The target is the hydroxymethylpyrimidine phosphate kinase ThiD from Bacillales, possibly a single domain of it.

Target sequence: MSLKKVLTIAGSDTSGGAGIQADLKTFQELGVYGMTALTTVVTMDPKNHWHHEVFPQPVELVEKQLETILSVGIDAMKTGMLGTVEIIELSARKIDEHKLDRVVIDCNGM

Starting antibody Fv, numbered sequentially along each chain: VH: QVQLLESGAVLARPGTSVKISCKASGFRFGSSILHWVKQRPGQGLEWIGGNVALFGLYMYDPKFQGRVTITADTSTSTVFMELSSLRSEDTAVYYCARISVRDKDYWGQGTLVTVSS VL: DIQMTQSPSSLSASVGDRVTITCKASQDIGYYLSWYQQKPEKAPKSLIYYTNNLRDGVPSRFSGSGSGTDYTLTISSLQPEDFATYYCLQRFTLPLTFGGGTKVEIK

The predicted pose of the binder on its target:
């Protein structure tokens, strides 16, 4: 059986407990080849009650990541935190253009 | 070419629900974000929520969470917004809109909802 | 949530005047700022997106500028059809948030 290739479009949780970090750990445990399109970086400020701060990536950079990954081909994908309205629009367009039908939406942050 | 056509004005009683529609044409319906915007008489614009039908993604301002439900019917290219437990402050014009950086914005004509006892 | 503070809330001006409207965001919004014009009983009309890009059909007397938290709409020579209410909108993150509006009236 060939190795399944899976995309996550999500943020980086610098704590490692969520985001692409959790997704990659889950993909590795399930024996699938995980690829990431990074939408945001999320930090927690230890000097302000671990307040989360979100740093979205430029939409052009997210697009370049998606074009790289989708050119390789994928078997399934999920979304997590998408960050900005423009990144949501980009993600929806790419799913539509590539006729992706194995899509799981797992973004509670939007 | 792009058109957003909303349903007609509604007169409703407090405590009831209203469901308004927005029929889209001239663009790829399922891959666009369709937004809902509220404007009370003589007041400014307020975002309610939106959706991406292809994703099954629905987004709401927390102020409206629990009373607003957005749904979509892709076979008719129509988005619906249902507002429950109506109050007098829900009297407003409700716009559907396609708001995009990459394309022109398109707005529906607005649906007046009047809540009166 | 990102708060948009728009000023002034209203102004009176004559045809030919230069009009300046400002919006201040509660955090950096990275140029994701649009301007809308609304006339009574009409839907908002988009004027400018991404800080300074005019929509097709918008007269060149309208211009936008700004960065970070501070953004400006300028009408270089006010015309009779420009008497309306103007709104800014940040599109950086959800929820989308509008400024409170600026009503431009005839003096």
């Amino acid at each position: 059986m060939s190795l399944k290739k899976v995309l996550t479009i999500a943020g980086s949780d610098t704590s490692g407990g969520a985001g692409i970090q959790a997704d990659l750990k889950t993909f590795q445990e399930l024996g699938v080849y995980g690829m990431t399109a990074l939408t945001t970086v999320v930090t927690m400020d230890p000097k302000n009650h671990w307040h989360h701060e979100v740093f979205p990536q430029p939409v052009e950079l997210v697009e370049k990541q998606l074009e790289t990954i989708l050119s390789v081909g994928i078997d399934a994908m999920k979304t997590g935190m998408l960050g900005t309205v423009e990144i949501i629009e980009l993600s929806a367009r790419k799913i539509d253009e590539h006729k992706l039908d194995r899509v799981v939406i797992d973004c509670n942050g939007m | 070419q792009v058109q957003l056509l909303e349903s007609g004005a509604v007169l409703a009683r407090p405590g009831t629900s209203v469901k308004i529609s927005c029929k889209a044409s001239g663009f790829r319906f399922g891959s666009s974000i369709l937004h809902w915007v509220k404007q009370r008489p003589g007041q400014g614009l307020e975002w309610i929520g939106g959706n991406v039908a292809l994703f099954g993604l629905y987004m709401y301002d927390p102020k409206f969470q629990g009373r607003v439900t957005i749904t979509a019917d892709t076979s008719t290219s129509t988005v619906f917004m249902e507002l429950s437990s109506l109050r007098s402050e829900d009297t407003a014009v409700y716009y559907c809109a396609r708001i995009s950086v990459r394309d022109k914005d398109y707005w529906g004509q607005g649906t007046l909802v009047t809540v009166s006892s | 949530d990102i708060q948009m503070t728009q000023s002034p809330s209203s102004l009176s001006a004559s045809v030919g005047d230069r009009v300046t409207i400002t919006c201040k965001a509660s955090q950096d919004i990275g140029y994701y700022l649009s301007w809308y014009q609304q006339k009574p009983e009409k839907a908002p009309k988009s004027l400018i997106y991404y800080t300074n890009n005019l929509r097709d059909g918008v007269p060149s007397r309208f211009s936008g500028s700004g960065s970070g938290t501070d953004y400006t709409l300028t009408i270089s020579s006010l015309q009779p059809e420009d008497f309306a209410t103007y709104y800014c909108l940040q599109r950086f993150t959800l929820p989308l948030t509008f400024g409170g509006g600026t009503k431009v009236e005839i003096k």

All structures and binding effects described here are computed, not measured.

Step 1. What does light Phe92→Ser, in CDR-L3, do to binding?

Prediction: Predicted affinity falls. The phenylalanine ring rests against target Pro56 and Thr84, whereas serine only grazes target Thr84 and Val85. The small side chain probably leaves too much of this surface uncovered.

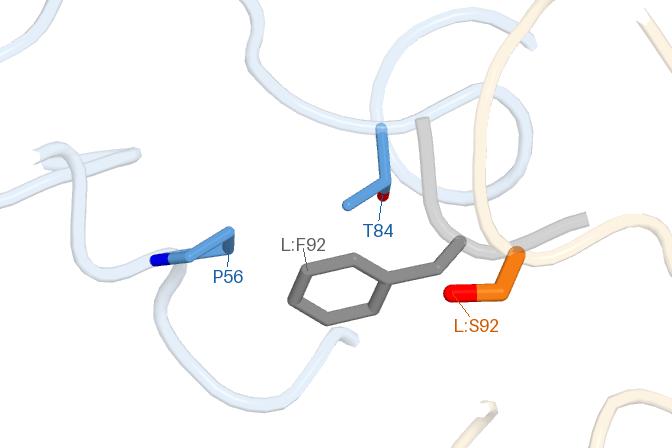
Light Phe92→Ser beside target Pro56 and Thr84, with the old side chain gray, the new one orange and target residues blue. The close-ups each come from a single predicted structure, whose polar contacts are dashed; the description keeps to bonds found in a majority of the models.

Step 2. How does light Leu94→Glu, in the same loop, fare?

Prediction: It is predicted to be damaging. Leucine nestles against target Val85 and Met110, but glutamate hardly reaches Val85. A carboxylate likely suits this nonpolar patch poorly, and a new salt bridge from light Arg91 to target Glu86 does not compensate.

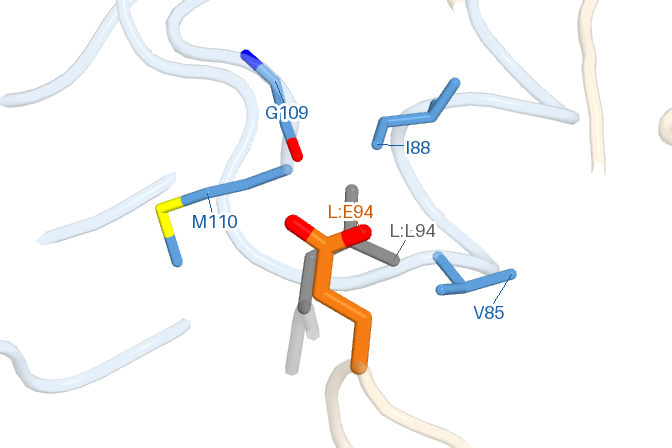
Light Leu94→Glu with target Val85, Ile88, Gly109 and Met110.

Step 3. What follows from heavy Leu54→Tyr/Tyr58→Phe, in CDR-H2?

Prediction: Predicted binding is reduced. Heavy Leu54 lies against Ile95 and Asp96 on a target helix, while tyrosine merely brushes target Val103. Heavy Ser31 also loses its hydrogen bond to target Asp96. Heavy position 58 makes no lasting contact either way, so a poor fit at 54 is the likelier cause, though neither substitution is tested alone.

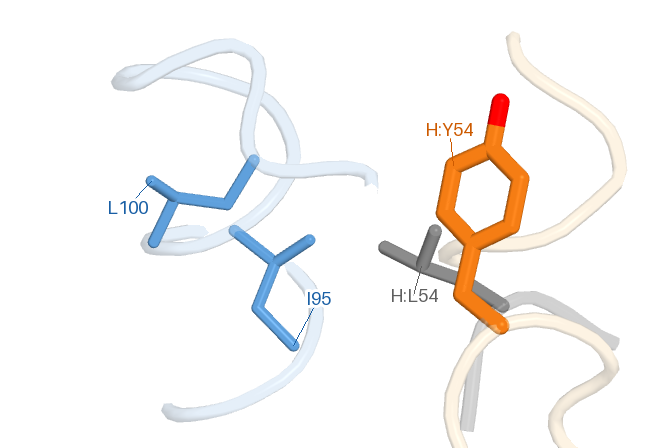
Heavy Leu54→Tyr near target Ile95 and Leu100, with the old binder laid onto the new pose.

Step 4. What is the effect of heavy Gly30→Val with light Thr93→Val?

Prediction: Predicted affinity rises, and this design becomes the baseline. In CDR-H1, heavy Val30 just reaches target Asp96, where glycine had no stable contact. Light Val93 settles against Thr84 in a target loop, where threonine only skimmed target Gly83. Added packing may explain the gain, but the two contributions cannot be separated.

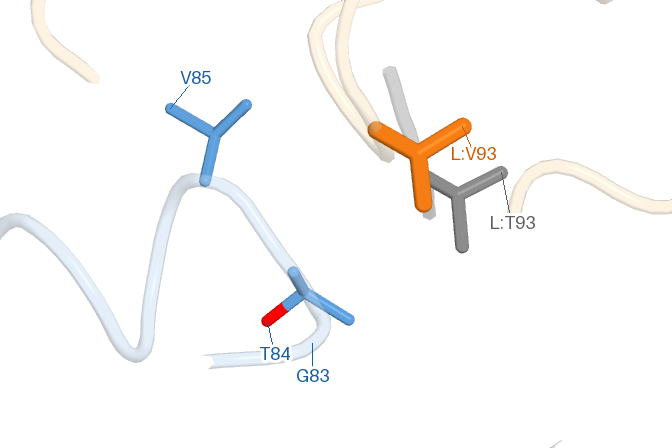
Light Thr93→Val with target Gly83, Thr84 and Val85.

Step 5. Does light Leu96→Val, in CDR-L3, make a difference?

Prediction: Predicted binding is essentially unchanged, and the baseline stays. Both side chains make only glancing contact with target Val85, so a smaller hydrophobic residue seems to cost little here.

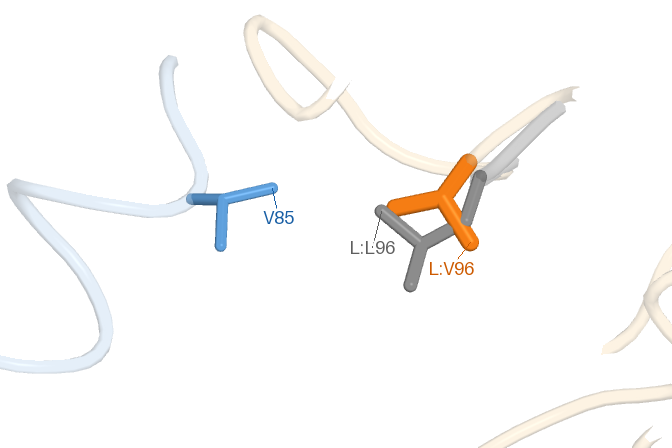
Light Leu96→Val beside target Val85.

Step 6. What happens with heavy Val101→Thr, in CDR-H3?

Prediction: The substitution is predicted to be tolerated, without displacing the baseline. Valine leans on Glu86 and Glu89 of the target helix, with a backbone hydrogen bond to Glu89. The similarly shaped threonine hydrogen-bonds to both glutamates, apparently an even trade for the packing.

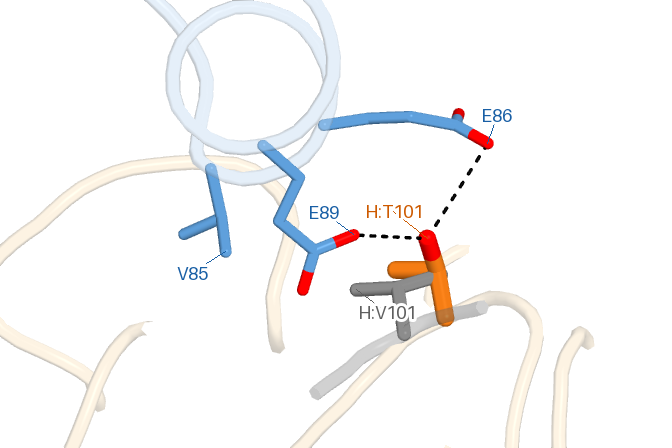
Heavy Val101→Thr with target Val85, Glu86 and Glu89.

Step 7. How does heavy Ile33→Thr, in CDR-H1, compare with the baseline?

Prediction: It is inferior by the score. Isoleucine sits snugly against target Ile88 and Glu89, and threonine only skims them. This part of the helix appears to reward the longer, nonpolar side chain.

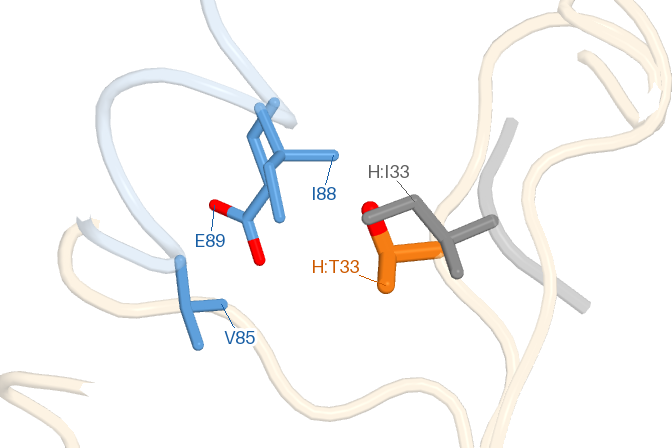
Heavy Ile33→Thr with target Val85, Ile88 and Glu89.

Step 8. What comes of heavy Phe55→Tyr/Val101→Thr?

Prediction: Predicted binding is improved, and both substitutions enter the baseline. In CDR-H2, heavy Phe55 contacts target Met77, Thr79, Ser91, Ala92 and Ile95. Tyrosine keeps the last two and shifts toward the target strand residues Val103 and Ile105. Heavy Thr101 hydrogen-bonds to target Glu89, while heavy Leu57 gains packing with target Ile105, and light Leu94 with target Ile88.

Since the threonine alone was neutral in step 6, the tyrosine probably drives the gain, perhaps by seating its ring better between helix and strand. The two could also act together.

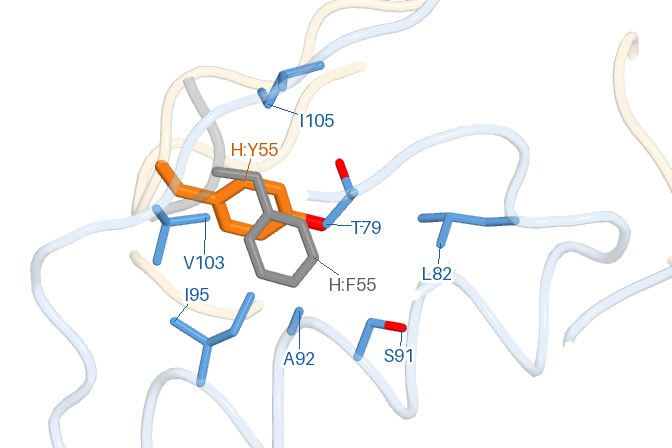
Heavy Phe55→Tyr among target Thr79, Leu82, Ser91, Ala92, Ile95, Val103 and Ile105.

Step 9. What does heavy Met59→Leu, in CDR-H2, do?

Prediction: Predicted affinity falls. Either residue makes only marginal contact with target Ile88, which does not explain the result. Heavy Leu57 loses its packing with target Ile105, so the effect may be indirect.

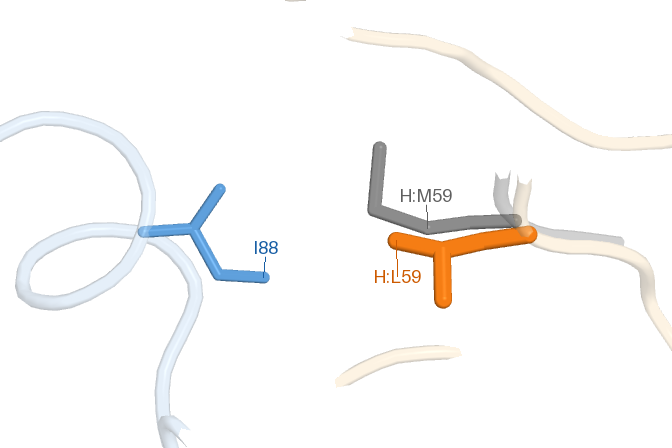
Heavy Met59→Leu beside target Ile88.

Step 10. How does heavy Ile99→His/Arg102→Tyr, in CDR-H3, fare?

Prediction: The pair is predicted to be severely damaging. Heavy Arg102 forms a salt bridge with target Glu86, despite the like charge of target Arg93 nearby. Tyrosine instead hydrogen-bonds to target Glu63. Heavy His99 hydrogen-bonds to target Glu86, where isoleucine only brushed target Glu89.

CDR-H2 also loses packing with target Asp96, Val103 and Ile105, although some contacts form elsewhere. Removing a positive charge from this acidic surface is a plausible cause, but the histidine may share responsibility.

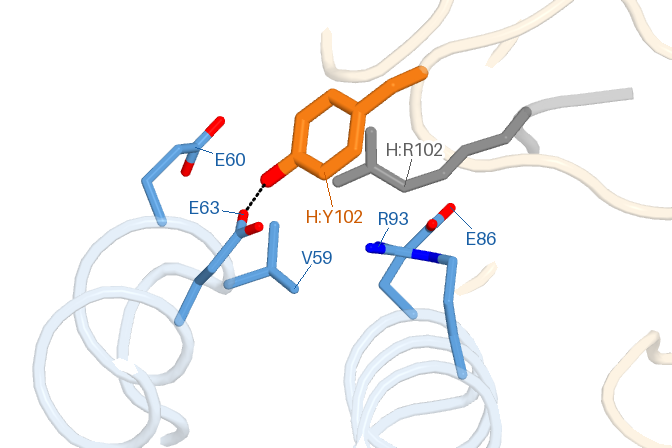
Heavy Arg102→Tyr with target Val59, Glu60, Glu63, Glu86 and Arg93.

Step 11. What is the outcome of heavy Leu54→Asn/Thr101→Tyr?

Prediction: Predicted binding is reduced. Heavy Asn54 still touches target Ile95 and hydrogen-bonds to the backbone of target Ala92, but lacks leucine's packing with target Asp96. Heavy Tyr101 lies against target Glu86 and Glu89, keeping the backbone hydrogen bond to Glu89 but losing threonine's side-chain bond. Either loss could matter.

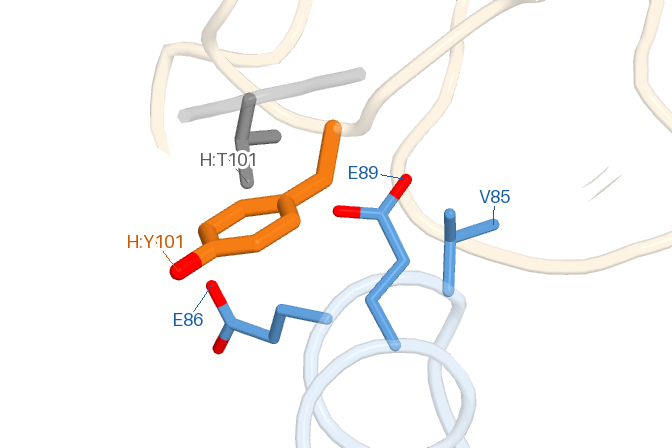
Heavy Thr101→Tyr with target Val85, Glu86 and Glu89.

Step 12. What about heavy Leu57→Lys with light Phe92→Gln?

Prediction: Predicted affinity holds about level, and neither substitution is kept. Heavy Lys57 replaces packing against target Ile105 with a hydrogen bond to its backbone. Light Gln92 gives up the ring's contacts with target Pro56 and Thr84 but retains a main-chain hydrogen bond to target Val85.

Heavy Tyr55 moves off target Ile95 and Val103 toward target Leu82 and the Ile88 backbone. Gains and losses may cancel, so an aromatic ring at light 92 is not indispensable in this combination.

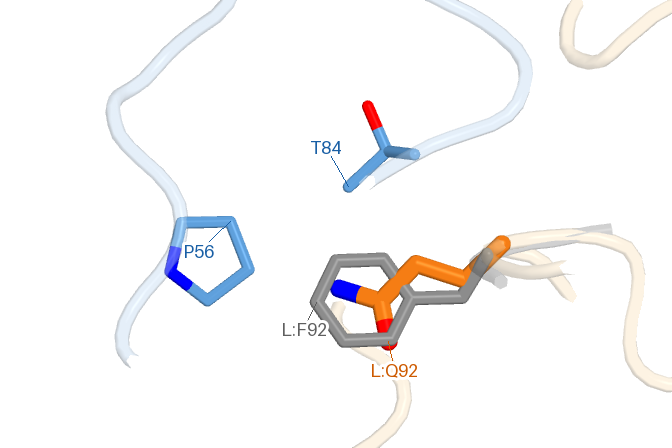
Light Phe92→Gln beside target Pro56 and Thr84.

Step 13. How does heavy Ser100→Asn, in CDR-H3, compare?

Prediction: The design is inferior by the score. Serine and asparagine both sit at the fringe of target Glu89, so their own contacts offer no explanation. As in step 9, heavy Leu57 slips off target Ile105.

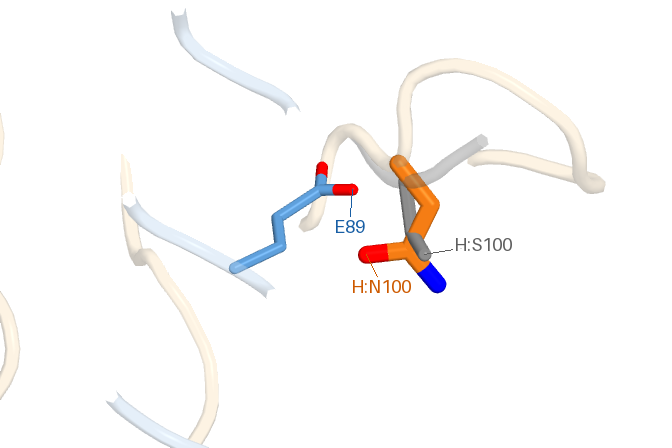
Heavy Ser100→Asn beside target Glu89.

Step 14. What does light Arg91→Gly, in CDR-L3, do to binding?

Prediction: It is predicted to be advantageous and joins the baseline. The arginine formed a salt bridge with target Glu89 in the starting design, but by this step it only grazes target Val85, as glycine does. The contacts do not explain the gain. Removing a bulky, underused side chain may relieve crowding.

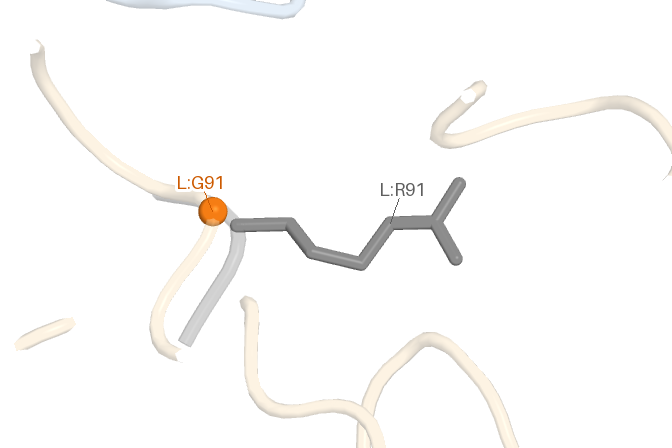
Light Arg91→Gly, with no target residue close enough to be drawn.

Step 15. What results from heavy Ser100→Arg with light Phe92→Tyr?

Prediction: Predicted binding is about the same, and the baseline stands. Heavy Arg100, like serine, hardly reaches target Glu89 and forms no salt bridge. Light Tyr92 preserves both the packing on target Thr84 and the main-chain hydrogen bond to target Val85, consistent with a conservative exchange.

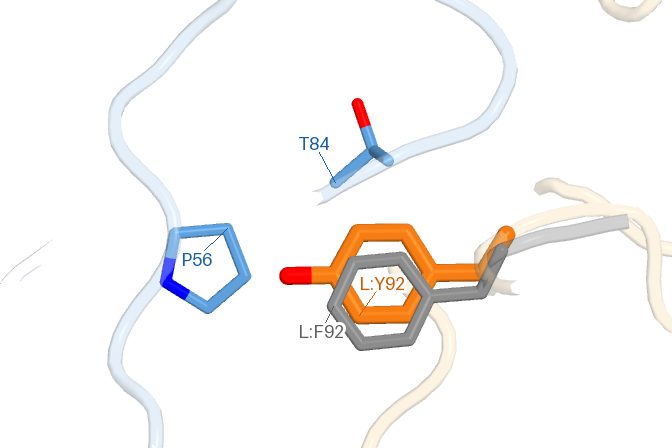
Light Phe92→Tyr beside target Pro56 and Thr84.

The best design overall is the one from step 14, carrying heavy Gly30→Val/Phe55→Tyr/Val101→Thr and light Arg91→Gly/Thr93→Val. Its predicted binding is far better than that of the starting design, and its interface is modelled with confidence.

Final sequence: VH: QVQLLESGAVLARPGTSVKISCKASGFRFVSSILHWVKQRPGQGLEWIGGNVALYGLYMYDPKFQGRVTITADTSTSTVFMELSSLRSEDTAVYYCARISTRDKDYWGQGTLVTVSS VL: DIQMTQSPSSLSASVGDRVTITCKASQDIGYYLSWYQQKPEKAPKSLIYYTNNLRDGVPSRFSGSGSGTDYTLTISSLQPEDFATYYCLQGFVLPLTFGGGTKVEIK

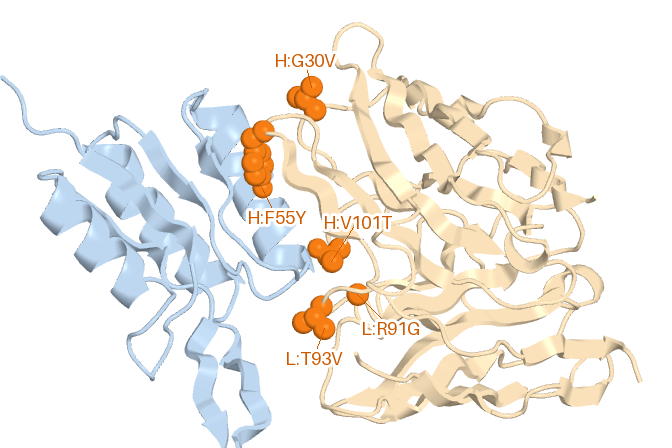
The whole final complex, with the target pale blue, the binder pale orange and side chains that differ from the start as orange spheres.

The predictions favor a binder that follows the target helix from Val85 to Asp96 and covers its nonpolar surfaces. That means isoleucine at heavy 33 against target Ile88, leucine at heavy 54 against target Ile95, and tyrosine at heavy 55 spanning helix and strand, with heavy Leu57 beside it on target Ile105. Light Leu94 covers target Val85, Ile88 and Met110, while light Val93 and an aromatic residue at light 92 meet target Thr84.

The helix's acidic residues take polar or positive partners in the model. Heavy Arg102 and light Tyr32 engage target Glu86, heavy Thr101 engages target Glu89, and heavy Arg28 and Ser31 engage target Asp96. Positive charge does not help everywhere, as glycine is preferred to arginine at light 91.

The predictions disfavor serine at light 92, glutamate at light 94, threonine at heavy 33, leucine at heavy 59 and asparagine at heavy 100. With less certainty, because these substitutions came in pairs, they also argue against replacing heavy Leu54 or Arg102.